Designing an antibody Fv against FlbD

The target is the flagellar protein FlbD from Chlamydiia, possibly a single domain of it: MIRLTKFTGEEFFLNPDTVKSIEDVGDTVLTLVTGERLLIQESPEKFRKMFIAYKKELYMSALVSPDVPNMMAVQAGHGESNGH

The starting Fv, with heavy (H:) and light (L:) chains each numbered sequentially: VH: EVQLQQSGPELVKPGASVKMSCKASGYSFSNSVMNWVKQSHGKSLEWIGRIYVRSGRTFYNQKFKGKATLTVDKSSRTAHMELRSLTSADSALYFCVRNVYRNKSLEIYWGQGTTVTVSS VL: DILLTQSPAILSVSPGERVSFSCRASQSVLLNLHWYQQRTNGSPRLVIKYADELDSGIPSRFSGSGSGTDFTLSINSVESEDIADYYCQQDYSLPVTFGGGTKLEIK

Predicted structure:
């Protein structure tokens, strides 16, 4: 989850994976995959940096976890269900 | 230069209350978040709480619930903090801190501080 | 509450030296970490916001880096006007918290 700021100045947490698009139309507008639109105070560039930081943290957790299969070991186009 | 002007020093007796003010200048006051911060001996900083100017909604550090009350007067662009049931532990320097976005960039301004001295 | 641990408590350096301030968070704050300078008898002043963004009017010798739990403020060539206490602050999760500060001294 990333912390963003509403037009009113109030903060909220957003799952950034729900964002379809972001645009600067005087305000920063997020369009969610549901079609819902949100106004935020952060610039599109700030949102992108926050999203990248969020994704990097998720990937680092997945790569170093002993319970997550090694992604580099998967070679075939057929996915293995439930890696160990 | 100065974005926030705080009220002057307070010398008060134990058990009393004090109400201090923080006047903001310029536009965008209604979109501001006004925070209050305590600075004690040894220069430690503690966040007391914040008030969202537009809605009047408040959030408090659990340590200061019942101690501090935050209010705002939009027409005078002034935020207030009241401290109640004062003890010597409340003697400190208190800052108001304004968070506001301008041109999609976060700006943070600190007042000059209000000294509260609680003496018997 | 997210604990911010600053180290060392005191940095003593000569003019022109590079100095680095450390701040570690007890849990991830992503990029929501800010640095303040407080000179004697002054109010804190924002130096770095969001880990690495220089605030307006701050000299370019200041820089910030890090994300998640480990953050660094650096001054690449310390000047006498940089004598101050430096604090990190997170606002990812309420309550907002501050580090204990690092004092910069010039030899």
């Amino acid at each position: 989850m990333i912390r963003l700021t509403k037009f009113t100045g109030e903060e909220f947490f957003l799952n950034p994976d729900t964002v379809k698009s972001i645009e600067d139309v005087g305000d920063t507008v997020l369009t969610l995959v549901t079609g819902e639109r949100l106004l935020i105070q952060e610039s599109p560039e700030k949102f992108r940096k926050m999203f990248i930081a969020y994704k990097k943290e998720l990937y680092m957790s997945a790569l170093v976890s002993p319970d997550v299969p090694n992604m580099m070991a998967v070679q075939a186009g057929h996915g293995e269900s439930n890696g160990h | 230069e100065v974005q926030l002007q705080q009220s002057g020093p307070e010398l008060v007796k134990p058990g009393a209350s004090v109400k201090m003010s923080c006047k903001a200048s310029g536009y965008s006051f209604s979109n501001s978040v006004m925070n209050w911060v305590k600075q004690s001996h040894g220069k430690s900083l503690e966040w007391i709480g914040r008030i969202y100017v537009r809605s009047g909604r408040t959030f408090y550090n659990q340590k200061f619930k019942g101690k501090a009350t935050l209010t705002v007067d939009k027409s005078s662009r002034t935020a207030h903090m009241e401290l109640r049931s004062l003890t010597s532990a409340d003697s400190a320097l208190y800052f108001c801190v304004r968070n506001v976005y301008r041109n999609k960039s976060l700006e943070i301004y600190w007042g000059q501080g209000t000294t509260v001295t609680v003496s018997s | 509450d997210i604990l911010l641990t600053q180290s060392p408590a005191i940095l003593s350096v000569s003019p022109g030296e590079r100095v680095s301030f450390s701040c570690r968070a007890s849990q991830s704050v992503l990029l929501n970490l800010h640095w303040y300078q407080q000179r004697t008898n002054g109010s804190p002043r924002l130096v770095i916001k969001y880990a690495d963004e220089l605030d307006s009017g701050i000299p370019s010798r200041f820089s910030g880096s890090g994300s998640g739990t480990d953050f660094t403020l650096s001054i690449n060539s310390v000047e006498s006007e940089d004598i101050a206490d430096y604090y990190c602050q997170q606002d990812y999760s309420l309550p907002v918290t501050f580090g204990g500060g690092t004092k910069l001294e010039i030899k």

All structures and changes in binding described here are computed predictions, and none is confirmed by measurement.

1. Problem: H:Asn31, in CDR-H1, grazes Phe7, Thr8 and Gly9 of the target (target residues carry no prefix). Would the H:N31T design bind more weakly or more strongly than the starting design, our current lead? Solution: Probably neither; the two are predicted to be roughly equal. Threonine brushes the same residues just as lightly, so one small polar side chain seems as good as another here. The lead stays.

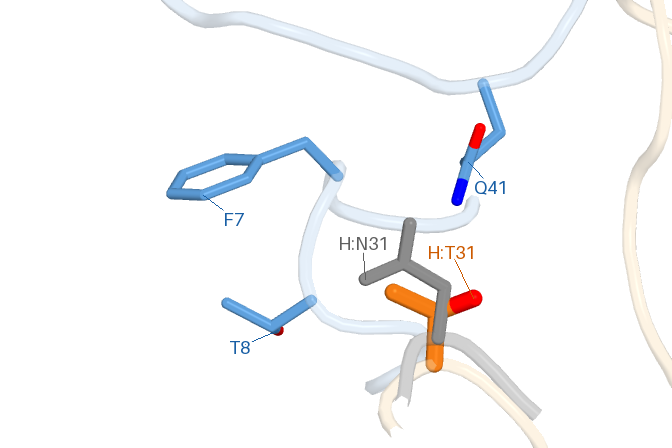
H:N31T beside target Phe7, Thr8 and Gln41, with the old side chain gray, the new one orange and the target's residues blue. These views use one predicted model apiece and draw its polar contacts as dashes; a bond that most other predictions lack is treated as absent in the text.

2. Problem: L:Leu94, in CDR-L3, makes only glancing contact with Arg3 on a target strand. How does the L:L94Y design fare compared with the current lead? Solution: It fares far worse in the prediction and is dropped. The antibody no longer settles into a reliable pose, so there are no new contacts to interpret. Leucine's faint contact does not explain so large a loss.

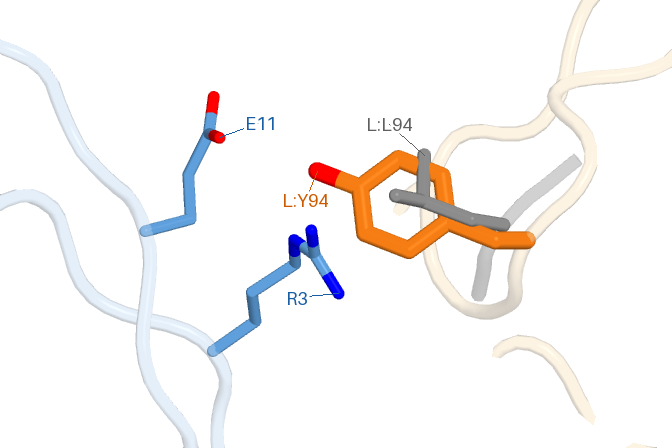
L:L94Y laid onto the earlier design's pose, with target Arg3 and Glu11.

3. Problem: L:Glu53, in CDR-L2, forms salt bridges with Lys46 and Lys49 on a target helix. Would you expect L:E53Q to help the antibody engage the target? Solution: No, it should hinder engagement severely, and the modelled pose becomes uncertain. Glutamine has nearly the shape of glutamate but lacks its charge, which suggests that these lysines need a negative partner. Glutamate stays.

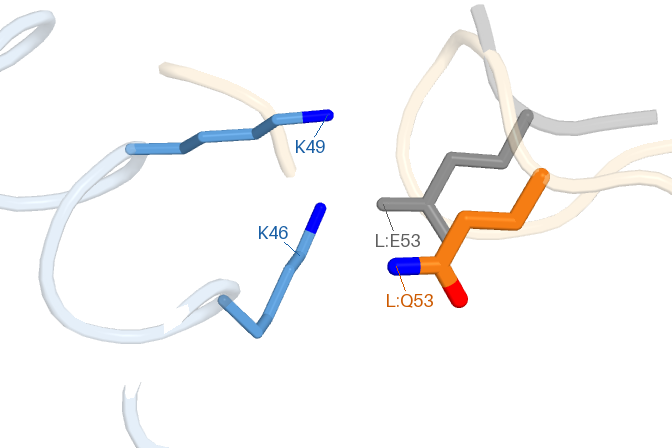
L:E53Q with target Lys46 and Lys49.

4. Problem: L:Asn32, in CDR-L1, lies just within reach of Arg3 and Met50. Is L:N32A harmful or helpful? Solution: Neither, according to the prediction. Alanine makes no lasting contact with the target, yet little changes, so the asparagine's amide probably contributes little. The lead is unchanged.

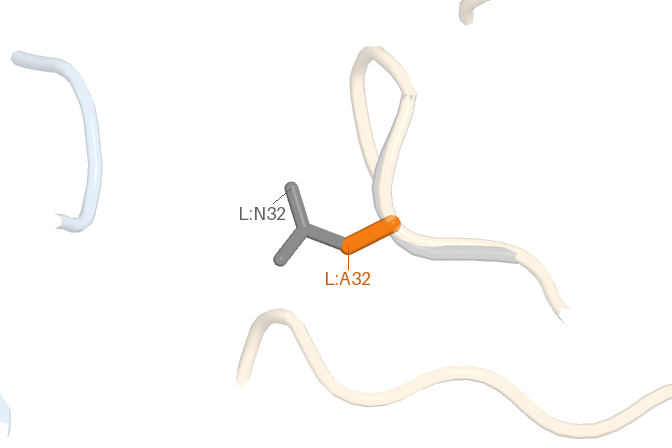
L:N32A, with the old binder laid onto the new pose and no target residue close enough to be drawn.

5. Problem: L:Leu31, in CDR-L1, rests against Lys49 and Ala53 of the target helix. Imagine a design that differs from the current lead only by L:L31Y. How would its affinity compare? Solution: Its predicted affinity is lower, and it is set aside. Tyrosine rests on the same two residues, and L:Tyr92 gains packing against Arg3, so no lost contact accounts for the decline. A broad, flat ring may fit this helical surface less well than a compact aliphatic side chain.

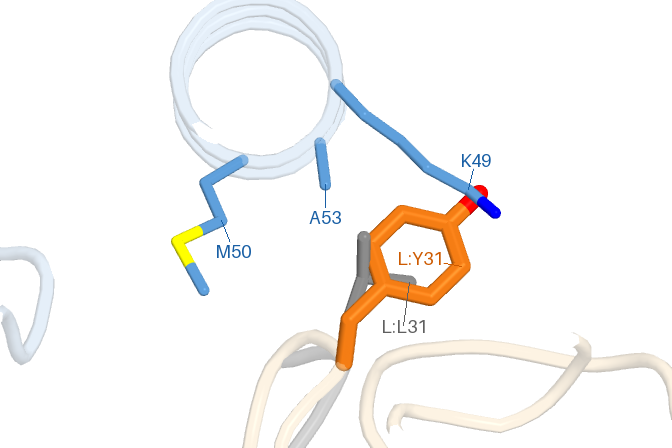
L:L31Y with target Lys49, Met50 and Ala53.

6. Problem: H:Arg54, in CDR-H2, lies against Thr8 in a target loop. Is the H:R54Y design an improvement over the current lead? Solution: Yes, a predicted improvement. Tyrosine keeps the contact with Thr8 and also reaches Phe7. Arginine has no salt bridge here to make use of its charge, and an aromatic ring plausibly covers this uncharged patch better. This design becomes the current lead.

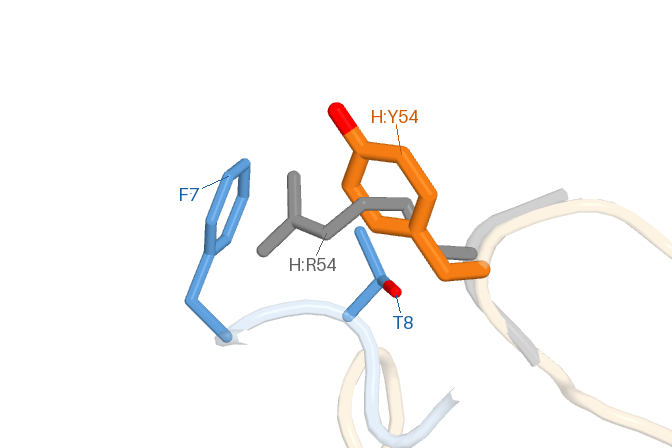
H:R54Y with target Phe7 and Thr8.

7. Problem: H:Ser30, in CDR-H1, only skims Thr8. Would the H:S30A design bind more weakly or more strongly than the current lead? Solution: Most likely neither; the computed binding is about equal. Alanine skims Thr8 in the same way, suggesting that the serine hydroxyl does little at the interface. The replacement is not kept.

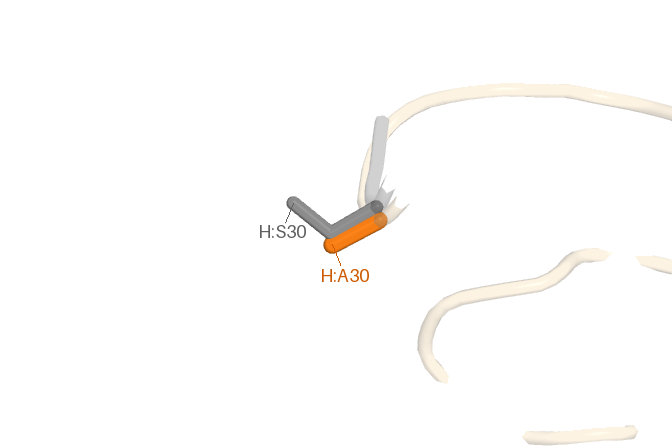
H:S30A, with no target residue close enough to be drawn.

8. Problem: L:Ser28, in CDR-L1, forms a hydrogen bond with Glu57 on the target helix. How does the L:S28H design fare against the current lead? Solution: It is predicted to fare worse. Histidine leans on Glu57, but the hydrogen bond is gone. Although histidine can donate such a bond, its larger ring probably cannot take up the geometry that the short hydroxyl does. Serine stays.

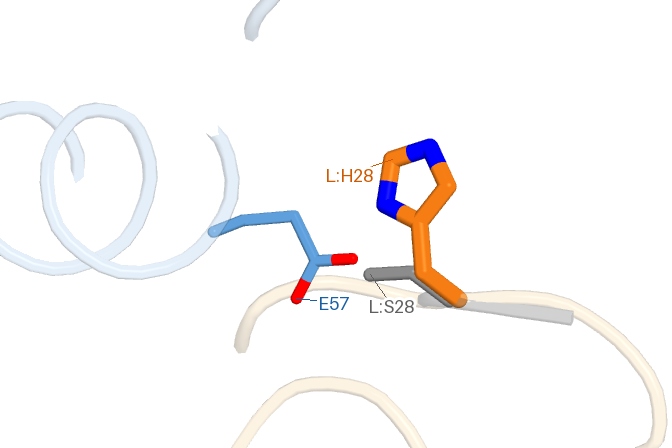
L:S28H with target Glu57.

9. Problem: H:Asn103 sits in CDR-H3 and has no persistent contact with the target. Would you expect H:N103D to help engagement? Solution: No, modelled engagement seems unaffected. Aspartate finds no partner either, so the added charge presumably has little to attract or repel. The lead stands.

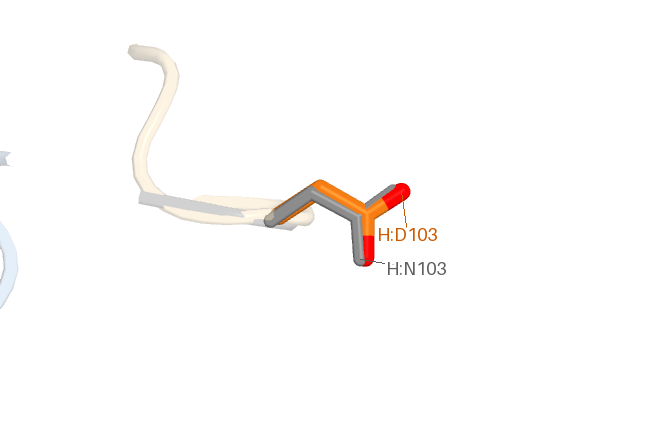
H:N103D, with the old binder laid onto the new pose and no target residue near enough to be drawn.

10. Problem: H:Arg57, in CDR-H2, forms a salt bridge with Glu10 on a target strand. Is H:R57K harmful or helpful? Solution: Neither, as far as the prediction shows. Lysine keeps the charge but makes no stable contact. Elsewhere, H:Tyr54 loses its packing on Phe7 while L:Leu31 picks up Met50. The salt bridge appears dispensable, perhaps because water competes well for such charged pairs, though the other shifts could mask a cost. Arginine is retained.

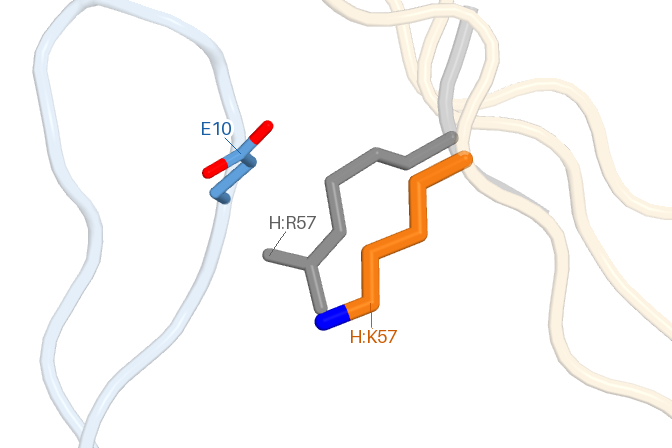
H:R57K with target Glu10.

11. Problem: L:Leu94 still only grazes Arg3. Imagine the current lead with L:L94W as its only replacement. How would its affinity compare? Solution: The predicted affinity is comparable, and the lead stays. Tryptophan lightly touches Arg3 and Glu11, H:Lys104 gains packing on Asp24, and H:Arg50 is no longer close to the like-charged Arg3, all without clear benefit. Since this larger ring is tolerated, bulk alone is an unlikely explanation for the tyrosine result in design 2, although that replacement was made on an earlier lead.

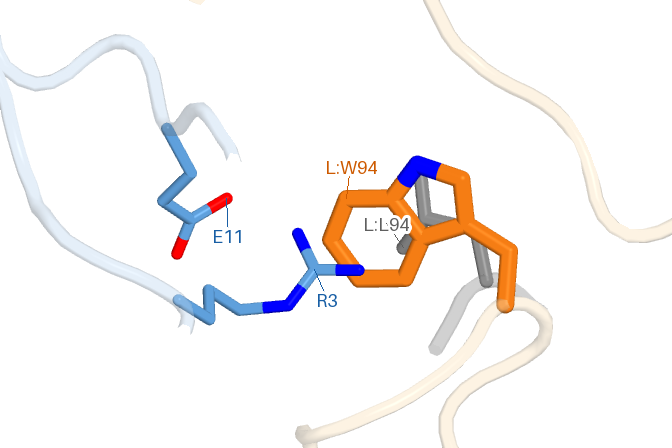
L:L94W with target Arg3 and Glu11.

12. Problem: L:L94T puts a small polar residue in place of the same leucine at the edge of Arg3. Is this design an improvement over the current lead? Solution: No, it is predicted to be on par and is not adopted. Threonine has no consistent contact with the target. With leucine, tryptophan and threonine about equal, this position seems to supply little binding, and the tyrosine result remains unexplained.

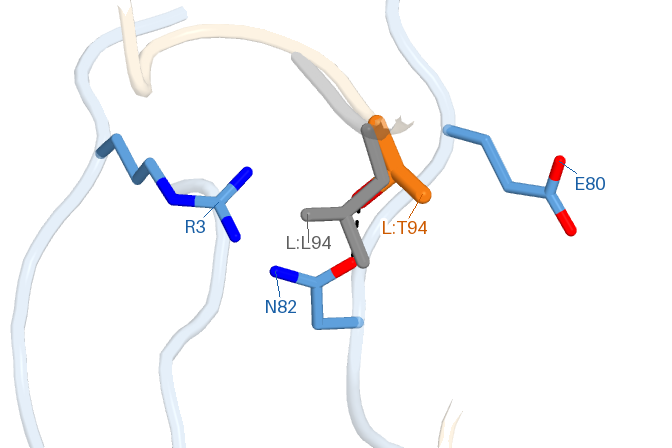
L:L94T, with the old binder laid onto the new pose, showing target Arg3, Glu80 and Asn82.

13. Problem: In the current lead, H:Asn31 brushes Phe7, Thr8, Gly9 and Gln41. Would the H:N31K design bind more weakly or more strongly? Solution: Probably neither; predicted binding is roughly equal. Lysine brushes the same residues, none of which offers an opposite charge. As with threonine, the contact looks too light for the side chain to matter much. Asparagine stays.

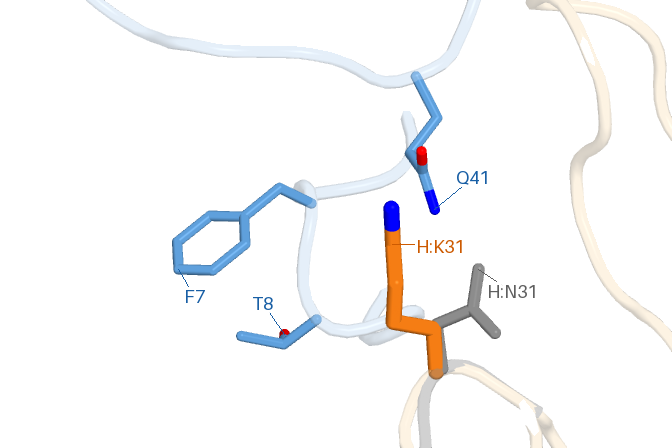
H:N31K with target Phe7, Thr8 and Gln41.

14. Problem: L:Leu31 lies against Lys49 and Ala53 on the helix. How does the L:L31I design fare compared with the current lead? Solution: It fares better in the prediction. Isoleucine packs against Lys49 and Met50, while neighbouring L:Leu30 takes over Ala53. Isoleucine is leucine's size but branches closer to the backbone, which may let the two residues share the helix's nonpolar surface more snugly. Together with the tyrosine result, this points to shape mattering more than added bulk. This design becomes the current lead, carrying H:R54Y + L:L31I.

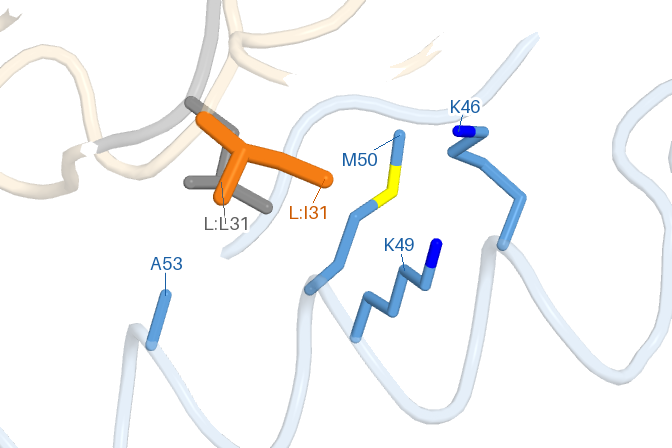
L:L31I with target Lys46, Lys49, Met50 and Ala53.

15. Problem: L:Tyr92, in CDR-L3, forms a hydrogen bond to the backbone of Met1 and rests against Phe13. Would you expect L:Y92A to help engagement? Solution: No, it is predicted to hinder it. Alanine only grazes Arg3 and Phe13, the hydrogen bond disappears, and L:Leu30 loses its contact with Ile2. Tyrosine probably provides both nonpolar cover and a polar anchor, though this replacement cannot separate the two roles. Tyrosine stays.

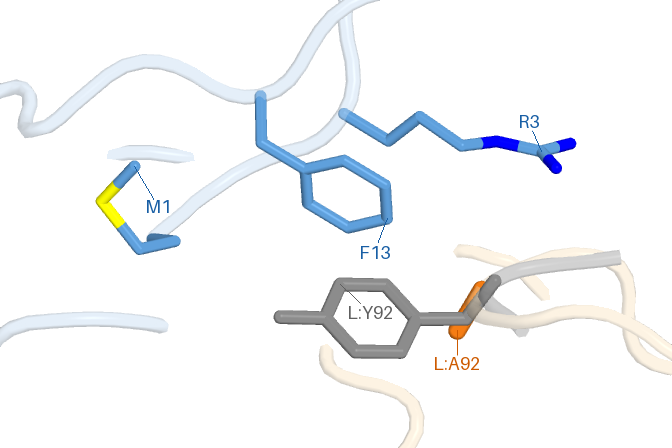
L:Y92A with target Met1, Arg3 and Phe13.

16. Problem: H:Tyr52, in CDR-H2, lies across Gly9, Glu10 and Glu11 and forms a hydrogen bond with Glu11. Is H:Y52P harmful or helpful? Solution: Harmful, by the prediction, so it is discarded. Proline keeps only the packing on Glu10, and L:Asp91 now sits near the like-charged Glu11. Losing the ring's coverage and the hydrogen bond is the likely cost, and proline's constrained backbone may also disturb the loop.

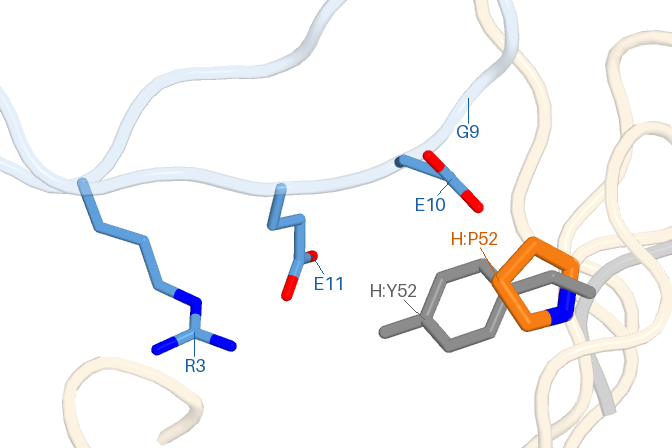
H:Y52P with target Arg3, Gly9, Glu10 and Glu11.

17. Problem: L:Leu30, in CDR-L1, nestles against Ile2, Ala53 and Tyr54. Imagine a design that differs from the current lead only by L:L30I. How would its affinity compare? Solution: Its computed affinity is roughly unchanged. Isoleucine keeps Ala53 and Tyr54 and trades Ile2 for Met50, apparently an even exchange of nonpolar contacts. The lead keeps its leucine.

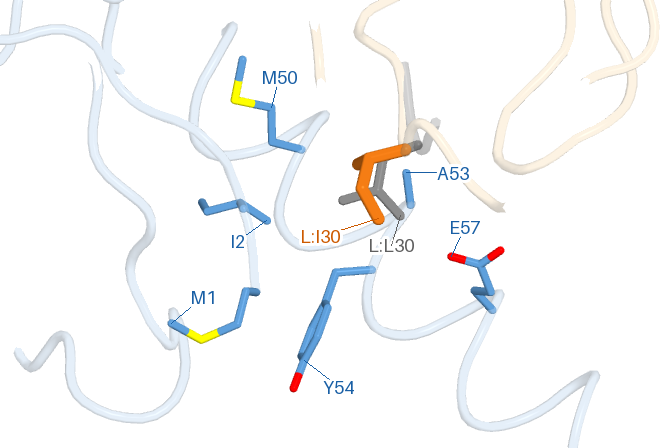
L:L30I with target Ile2, Met50, Ala53 and Tyr54 among the surrounding residues.

The best design overall is design 14, H:R54Y + L:L31I. It is predicted to bind far better than the starting Fv, with moderate confidence in the modelled interface.

Its sequences are: VH: EVQLQQSGPELVKPGASVKMSCKASGYSFSNSVMNWVKQSHGKSLEWIGRIYVYSGRTFYNQKFKGKATLTVDKSSRTAHMELRSLTSADSALYFCVRNVYRNKSLEIYWGQGTTVTVSS VL: DILLTQSPAILSVSPGERVSFSCRASQSVLINLHWYQQRTNGSPRLVIKYADELDSGIPSRFSGSGSGTDFTLSINSVESEDIADYYCQQDYSLPVTFGGGTKLEIK

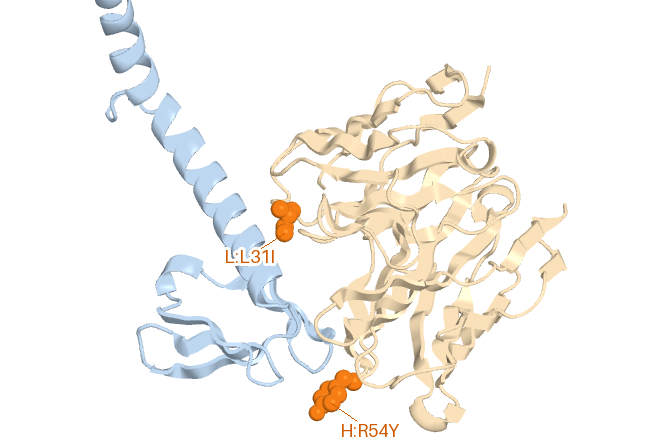
The whole final complex, with the target pale blue, the binder pale orange and the side chains that differ from the start as orange spheres.

Along the target's helix, the predictions favor matched charges beside compact nonpolar side chains. Lys46 and Lys49 call for acidic partners, supplied in the final model by L:Glu53 and L:Asp52 respectively. Isoleucine is the best residue tried at L:31, against Lys49 and Met50, while either leucine or isoleucine suits L:30, against Ala53 and Tyr54. Glu57 appears to prefer a small hydrogen-bond donor such as L:Ser28.

On the target's N-terminal strands and loops, the predictions favor tyrosines: L:Tyr92 against Met1 and Phe13, H:Tyr52 across Gly9 to Glu11, and H:Tyr54 on Thr8. The contact of H:Tyr54 with Phe7 comes and goes and is absent from the final model. Other modelled contacts, including H:Arg50 with Glu11, L:Tyr50 with Lys46 and Met50, H:Tyr101 with Glu42 and H:Lys104 with Asp24, are never tested by replacement, so their importance is unknown.

The replacements tried at H:30, H:31, H:57, H:103 and L:32 make little predicted difference. The predictions argue against neutralizing L:Glu53, replacing L:Tyr92 with alanine or H:Tyr52 with proline, and placing histidine at L:28 or tyrosine at L:31 or L:94.